The target was the chaperone protein ClpB from Bacillota, possibly a single domain of it.

Target sequence: MFYKPLNKEAITTIVDLLMKELNSRLKENKLKCTLTPRAKAFIAEEGFDPVYGARPLKRYLQKTVETLIAKIIIKDDPKPDTEFIVDEKNGELFVKGH

Starting antibody Fv, numbered sequentially along each chain: VH: EVQLVQSGAEVKKPGASVKVSCKASGYIFTLYYIYWVRQAPGQGLEWIGEIYPYDGETNFNEKFKSRATLTVDTSTSTAYLELSSLRSEDTAVYYCARRQSYIYWGQGTLVTVSS VL: DIQMTQSPSSLSASVGDRVTITCKASQNIYNALAWFQQKPGKAPKGLIRSASTLESGVPSRFSGSGSGTDFTLTISSLQPEDFATYYCQQQYSLPLTFGQGTKVEIK

This is the structural model for those sequences.
């Protein structure tokens, strides 16, 4: 099975969909995660593959963004209604304020 | 910085096997496909196959599928190509490369197959 | 398998010349094409991905264009360090395939 190459808007839409899935899980603990435009573009660029499409993109998001959020939840036990804002700087994803 | 460092040159007899290593650093090893390419002396580039370190999924050029094995060791961030039943035509420089966004190459491993 | 045909197979040019190399795919590969530079005795180096996206650290004199089946690598003002062989590679479907290469020689 192979995937066709997608334009940048389509890849960004896939990232948005994957974030929606993450947020549905975070909602159970009254938490939310948002990517800055820079982080979203970076994730799309780093995770997408023209042959394999969204599969490596999903794995990339899980290993990077979800791991960052999980570490904070375990360490800080954040208050209900906390929003995590994920940004990018110099090839690294980080949660703003952390 | 992203680096791929390969094992040293090998000399083999026909019928033997060779195993080339490719140690990755500077990025999250499990998130990017590693592919293998070879270049016979004075010739162009030929794709052998690739592996996804996350789950070990492999895909091969049909030409090599019966003789090539790709593996990874995630604890050492190292990918391996093993090529069996060597022939003189397998004499080449073997490269590993990381793909997806930016493409980074190892320095190459010369494999010489001679009687 | 998708066959990639480069032209010319070799060329000679002077420093400052505009150099154009073409790559043709045997079927539609959309924008899934990469360009590589290889100097004698060295590993290939990525120049362009997705037909036109310049890799990090690659000089702006390099550019790529095209989509579908016809692709072009352009060096706007050839420099002495650009003496190399250039390869295209389709990244649309397996097996991944390279063009046969274009050797660029500096007069």
């Amino acid at each position: 099975m192979f995937y066709k190459p997608l334009n940048k808007e389509a890849i960004t839409t896939i990232v948005d969909l994957l974030m929606k899935e993450l947020n549905s899980r975070l909602k159970e603990n009254k938490l939310k995660c948002t990517l800055t435009p820079r982080a979203k573009a970076f994730i799309a660029e780093e995770g997408f593959d023209p042959v394999y499409g969204a599969r490596p993109l999903k794995r990339y998001l899980q290993k990077t963004v979800e791991t960052l959020i999980a570490k904070i939840i375990i360490k800080d036990d954040p208050k209900p209604d906390t929003e995590f804002i994920v940004d990018e700087k110099n090839g690294e994803l980080f949660v703003k304020g952390h | 910085e992203v680096q791929l460092v390969q094992s040293g040159a090998e000399v083999k007899k026909p019928g033997a096997s060779v195993k080339v290593s490719c140690k990755a650093s500077g990025y999250i090893f499990t998130l990017y496909y590693i592919y293998w390419v070879r270049q016979a002396p004075g010739q162009g580039l030929e794709w052998i196959g690739e592996i996804y370190p996350y789950d070990g999924e492999t895909n091969f050029n049909e030409k090599f599928k019966s003789r090539a094995t790709l593996t990874v060791d995630t604890s050492t961030s190292t990918a391996y190509l093993e090529l069996s039943s060597l022939r003189s035509e397998d004499t080449a420089v073997y490269y590993c490369a990381r793909r997806q966004s930016y493409i980074y190459w190892g320095q190459g491993t010369l494999v010489t197959v001679s009687s | 398998d998708i066959q990639m045909t480069q032209s010319p197979s070799s060329l000679s040019a002077s420093v400052g010349d505009r150099v154009t190399i073409t790559c043709k795919a045997s079927q539609n590969i959309y924008n899934a094409l990469a360009w590589f530079q290889q100097k004698p005795g060295k590993a290939p180096k990525g120049l362009i991905r997705s037909a036109s996206t310049l890799e990090s650290g690659v000089p702006s004199r390099f550019s790529g264009s095209g989509s579908g089946t016809d692709f072009t690598l352009t060096i706007s003002s050839l420099q002495p360090e650009d003496f190399a062989t250039y390869y295209c590679q389709q990244q649309y479907s397996l097996p991944l395939t390279f063009g046969q290469g274009t050797k660029v020689e500096i007069k």

Every structure and outcome here reflects a computed view of the interface, not a laboratory measurement.

## Round 1: VL 30 and 94

VL Y30->S/L94->F was assessed for binding to the target, and was predicted to bind far less strongly than the baseline, the starting design. Y30 in CDR-L1 had rested against target K4 and P5, and L94 in CDR-L3 against target V51. The variant could not be placed reliably, so its new contacts were unknown. Serine may have given up too much surface, or phenylalanine may have crowded V51. Neither edit was kept.

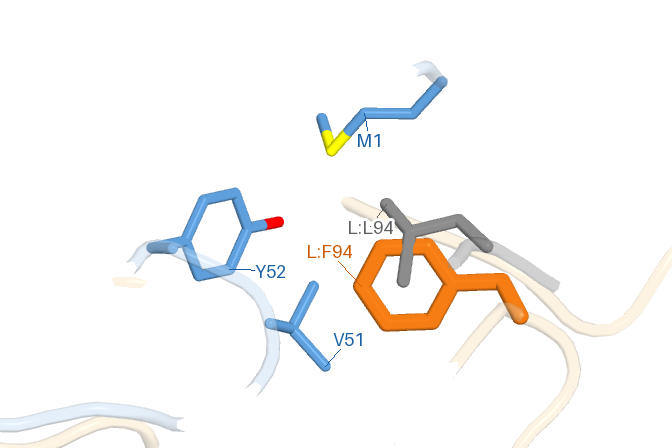
VL L94->F near target M1, V51 and Y52, with the old side chain gray, the new one orange and target residues blue. Throughout, dashed lines are the polar contacts of just the one model drawn; the text counts only contacts that most of the models share.

## Round 2: VH 100 and VL 91

In the computational screen, VH Q100->I/VL Q91->V was predicted to weaken binding sharply. Q100 in CDR-H3 had hydrogen-bonded to the backbone of target E46 and lain against D49, while Q91 in CDR-L3 only grazed target P50 and V51. No dependable binding arrangement emerged. Isoleucine's side chain cannot form that hydrogen bond, a plausible cost, though the VL edit may have contributed. Both were dropped.

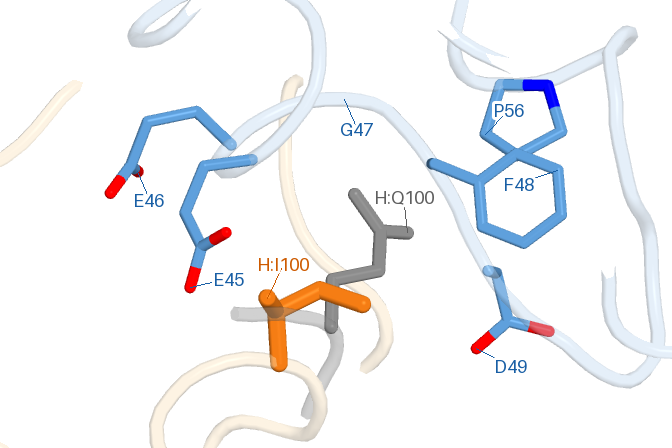
VH Q100->I near target E46, G47 and D49, with the variant laid onto the earlier design's pose.

## Round 3: VH 30 and 33

The VH T30->W/Y33->M variant, modelled with the target, appeared a much weaker binder. In CDR-H1, T30 had just brushed target K63, and Y33 had sat against target Y52 and P56. The variant's placement was too uncertain to read. Tryptophan's bulk at the rim or methionine's flexibility could have been responsible, and the baseline stood.

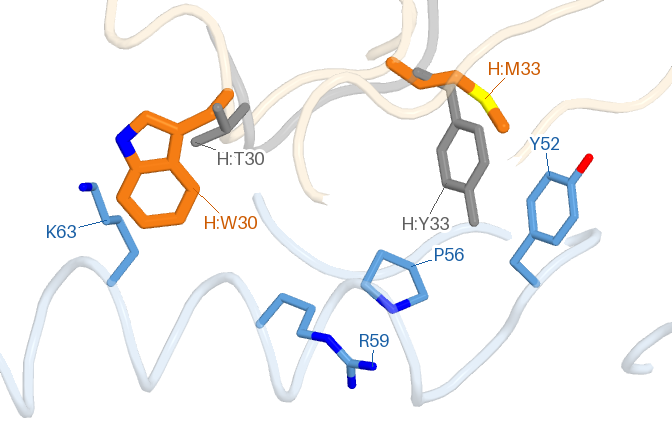
VH T30->W/Y33->M near target Y52, P56, R59 and K63, with the variant overlaid on the earlier design's pose.

## Round 4: VH 52 and VL 49

VH Y52->K/VL R49->D pushed predicted binding steeply downward. VH Y52 in CDR-H2 had covered target P56, and the framework residue VL R49 had formed a salt bridge with target E45. Although the new interface was unresolved, either edit could have caused repulsion: lysine arrived near target R55 and R59, and aspartate near E45. The pair was discarded.

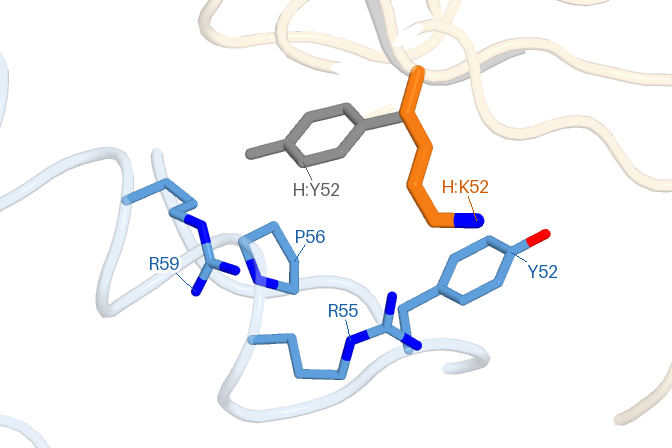
VH Y52->K near target R55, P56 and R59, with the variant superimposed on the earlier design's pose.

## Round 5: VH 33 and 100

VH Y33->I/Q100->L, placed in the baseline, shifted predicted binding unfavorably. The edits replaced the ring lying against target Y52 and P56 and the amide bonded to the backbone of target E46. The model offered no trustworthy new contacts. As in round 2, a hydrophobic residue at VH 100 accompanied a loss, hinting that polarity mattered there, but its effect was not isolated. Neither edit was retained.

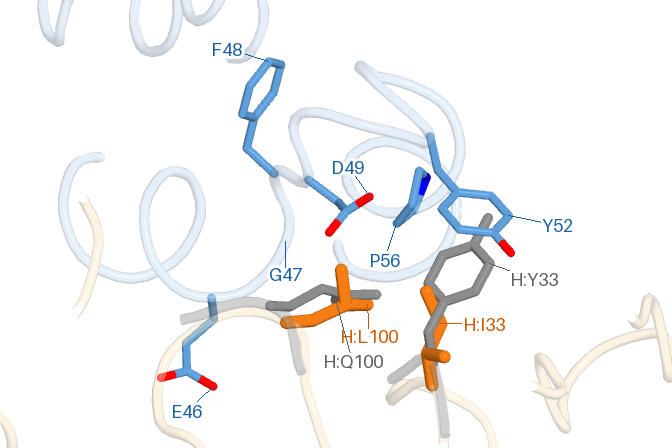
VH Y33->I/Q100->L near target E46, D49, Y52 and P56.

## Round 6: VL 96

The binder was modified through VL L96->P, and its predicted affinity fell markedly. L96 in CDR-L3 had made only glancing contact with target V51, too little to explain the loss, and the variant found no convincing fit. Proline restricts the backbone and lacks an amide hydrogen, so it may have distorted the loop. Leucine stayed.

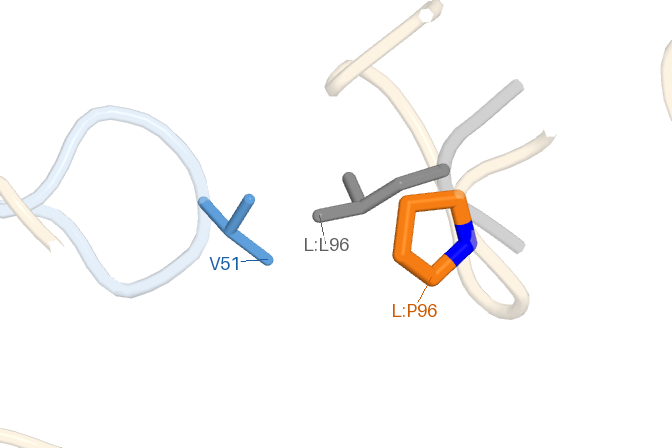
VL L96->P beside target V51.

## Round 7: VL 91 and 94

When VL Q91->W/L94->Y was assessed, it was predicted to bind far more weakly than the baseline. Q91 had skimmed target P50 and V51, and L94 had leaned on V51. Where the variant would sit remained unclear. The large rings may have overfilled this patch, and an aromatic at VL 94 had also featured in the round 1 loss. Both edits were set aside.

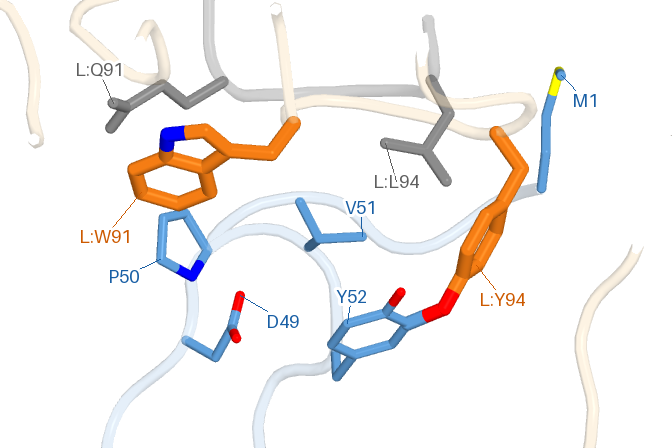
VL Q91->W/L94->Y around target P50, V51 and Y52.

## Round 8: VH 31 and 54

The screen predicted that VH L31->W/Y54->F would weaken binding greatly. L31 in CDR-H1 had nestled against target Y60 and K63, and Y54 in CDR-H2 had lain along target R59. The complex could not be modelled with confidence. Tryptophan may have been too large against this helix, or the tyrosine hydroxyl may have mattered in these polar surroundings. The baseline was unchanged.

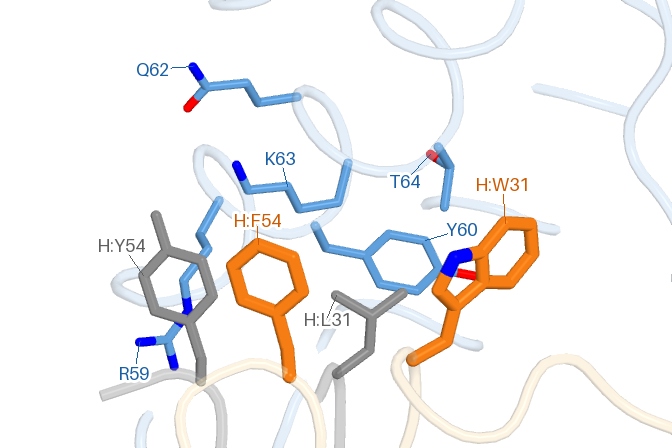
VH L31->W/Y54->F beside target R59, Y60 and K63.

## Round 9: VH 50 and 52

Modelled in complex, VH E50->W/Y52->T looked a far weaker binder. In CDR-H2, E50 had touched and hydrogen-bonded to target Y52, while the binder's own Y52 had covered target P56. No reliable geometry was obtained. Losing the carboxylate, adding bulk in its place or removing the ring from P56 could each have hurt. Neither edit went forward.

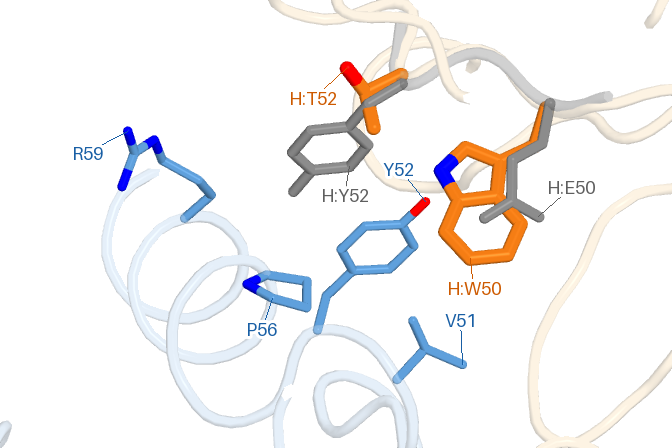
VH E50->W/Y52->T near target Y52, P56 and R59, with the variant laid onto the earlier design's pose.

## Round 10: VL 92

VL Y92->K pushed predicted binding upward. The CDR-L3 tyrosine had contacted target K4 and P5, whereas lysine touched only P5. Elsewhere, VL A32 came into contact with target P50. Lysine formed no salt bridge, so the contacts gave no direct reason for the gain, though removing the ring may have let VL settle closer to P50. This variant became the baseline.

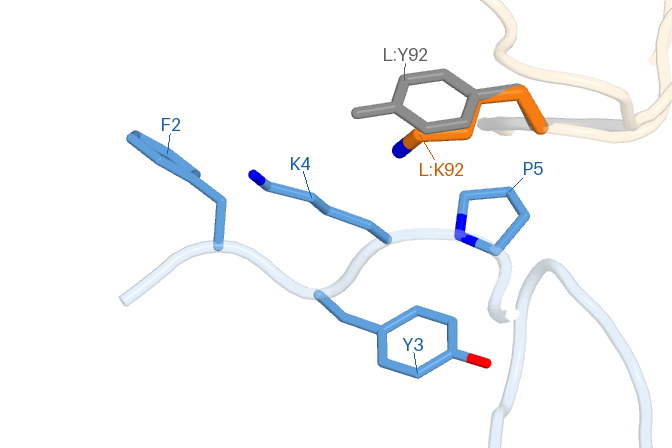
VL Y92->K near target K4 and P5.

## Round 11: VL 32 and 91

Introduced into that baseline, VL A32->V/Q91->Y shifted predicted binding favorably. Valine in CDR-L1 kept alanine's contact with target P50 and also reached L6. Tyrosine lay firmly against P50, where glutamine had only skimmed P50 and V51. Fuller coverage of this nonpolar patch probably helped, since aromatic rings pair well with proline and valine suits leucine. Their separate contributions were unknown, and both entered the baseline.

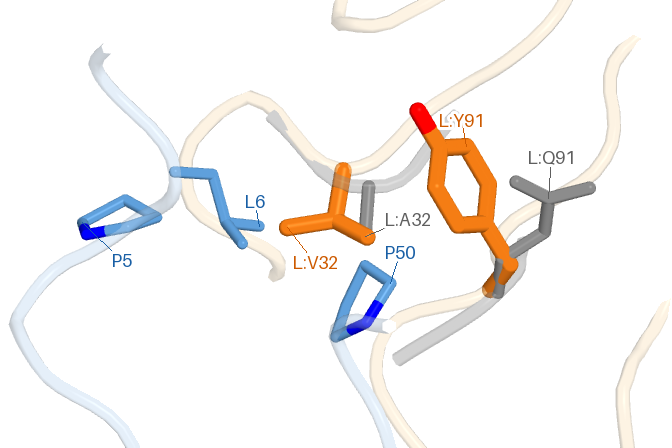
VL A32->V/Q91->Y beside target P5, L6 and P50.

## Round 12: VH 52

With VH Y52->D as the only edit, predicted affinity fell. In the baseline, this tyrosine spread across target R55, P56 and R59. Aspartate formed salt bridges with the arginines but left P56. Exposed charge pairs compete with water, and these apparently did not repay the ring's lost packing. The edit was not kept.

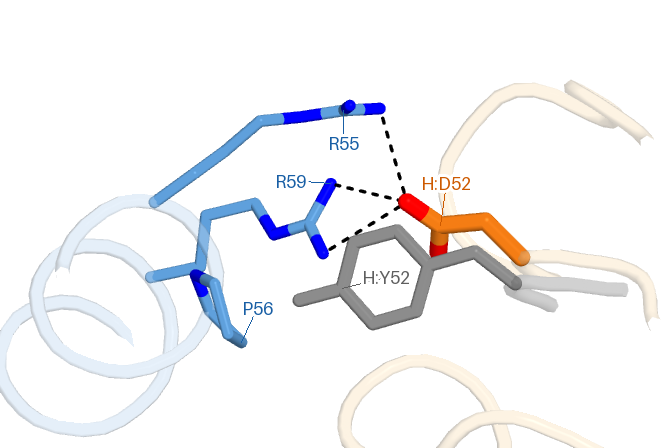
VH Y52->D facing target R55, P56 and R59.

## Round 13: VH 33 and 52

VH Y33->I/Y52->D was assessed next, and was predicted to bind about as strongly as the baseline. Y33 had contacted target Y52 and P56 and hydrogen-bonded to R55, while isoleucine touched only target Y52. Aspartate again gave up the ring's packing, this time bridging only to target R59. Since Y52->D alone had lost ground, Y33->I seemed to offset it, for reasons the contacts did not reveal. The baseline remained.

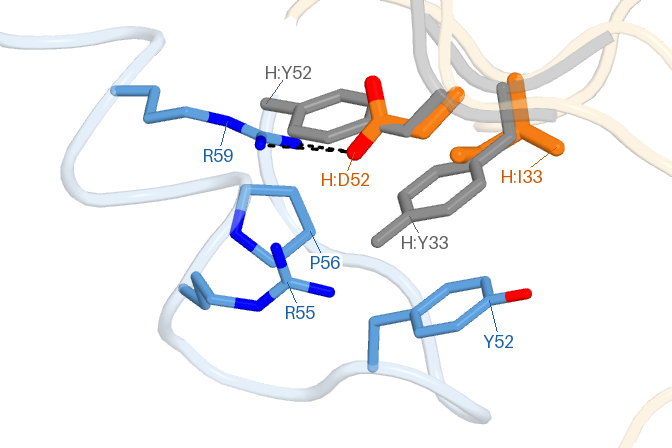
VH Y33->I/Y52->D near target Y52, R55, P56 and R59.

## Round 14: VH 101 and VL 32

In the screen, VH S101->A/VL V32->N was predicted to weaken binding severely. S101 in CDR-H3 had sat against target E45 and E46, hydrogen-bonding to E46, and V32 had covered target L6 and P50. The variant's position could not be established. Alanine removed a hydroxyl from an acidic site and asparagine brought polarity to a nonpolar one, so either could have been costly. Both were rejected.

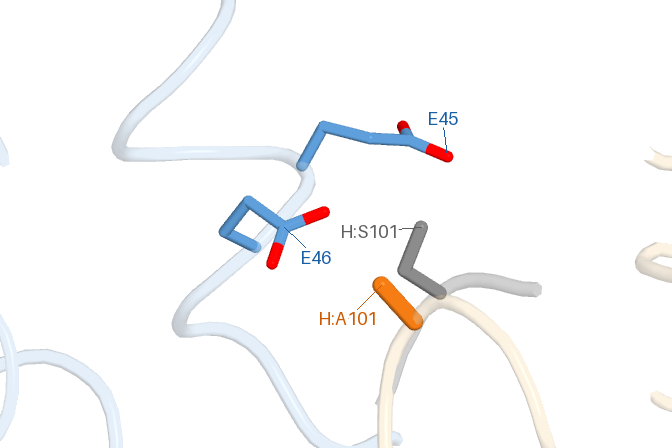
VH S101->A beside target E45 and E46.

## Round 15: VH 32 and 33

The VH Y32->K/Y33->I variant, modelled with the target, appeared a stronger binder. Y32 in CDR-H1 had hydrogen-bonded to target E46 and touched E46 and Y60, whereas lysine made a salt bridge with E46. Isoleucine gave up target P56 and the bond to R55, but lay against D49 and Y52.

Nearby, VH D55 gained a salt bridge with target R59, VH Y52 lost contact with R55, and VH Q100 moved its hydrogen bond from the backbone of target E46 to that of G47. Better charge pairing plausibly helped, and round 13 had hinted at a benefit from isoleucine, but neither edit was tested alone. Both were kept.

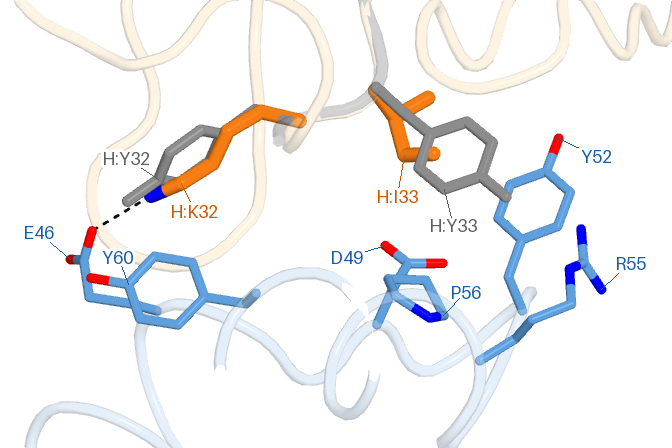
VH Y32->K/Y33->I near target E46, D49, Y52 and Y60.

## The resulting design

The best design carried VH Y32->K/Y33->I and VL A32->V/Q91->Y/Y92->K. It was predicted to bind far more strongly than the start, with moderate confidence in its modelled interface.

Final sequence: VH: EVQLVQSGAEVKKPGASVKVSCKASGYIFTLKIIYWVRQAPGQGLEWIGEIYPYDGETNFNEKFKSRATLTVDTSTSTAYLELSSLRSEDTAVYYCARRQSYIYWGQGTLVTVSS VL: DIQMTQSPSSLSASVGDRVTITCKASQNIYNVLAWFQQKPGKAPKGLIRSASTLESGVPSRFSGSGSGTDFTLTISSLQPEDFATYYCQQYKSLPLTFGQGTKVEIK

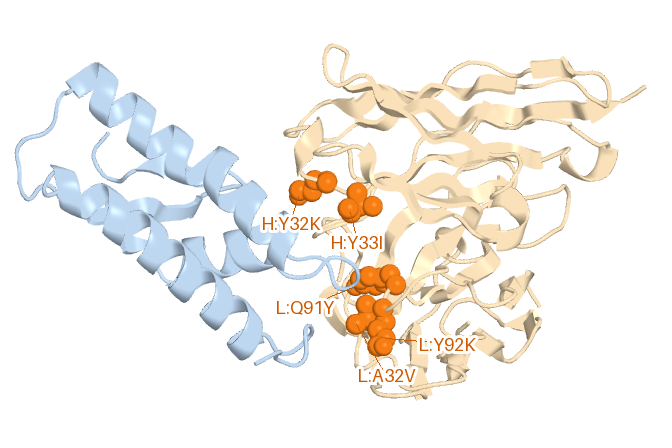
The whole final complex, with the target pale blue, the binder pale orange and side chains that differ from the start as orange spheres.

## What the target wants

The predictions favored positive and polar partners for the target's acidic stretch: VL R49 at E45, VH K32 and S101 at E46, VH R99 at D49, and VH Q100 at the G47 backbone. On the nonpolar patch of target L6, P50 and V51, they favored VL V32, Y91 and L94. VL Y30 covered target K4 and L6, while lysine outperformed tyrosine at VL 92.

Target Y52 was held by hydrogen bonds from VH E50 and N59, with VH I33 alongside. Along the target helix from R55 to K63, the predictions favored keeping the packing of VH L31, Y52 and Y54, with VH E57 and D55 pairing with R55 and R59 respectively.

The clearest edits to avoid, each tested alone, were proline at VL 96 and aspartate in place of the VH 52 ring. Paired edits also cautioned, less firmly, against hydrophobic residues at VH 100, aromatics at VL 94, tryptophan at the positions tried, like charges facing each other, and losing the VH 101 hydroxyl or the nonpolar side chain at VL 32.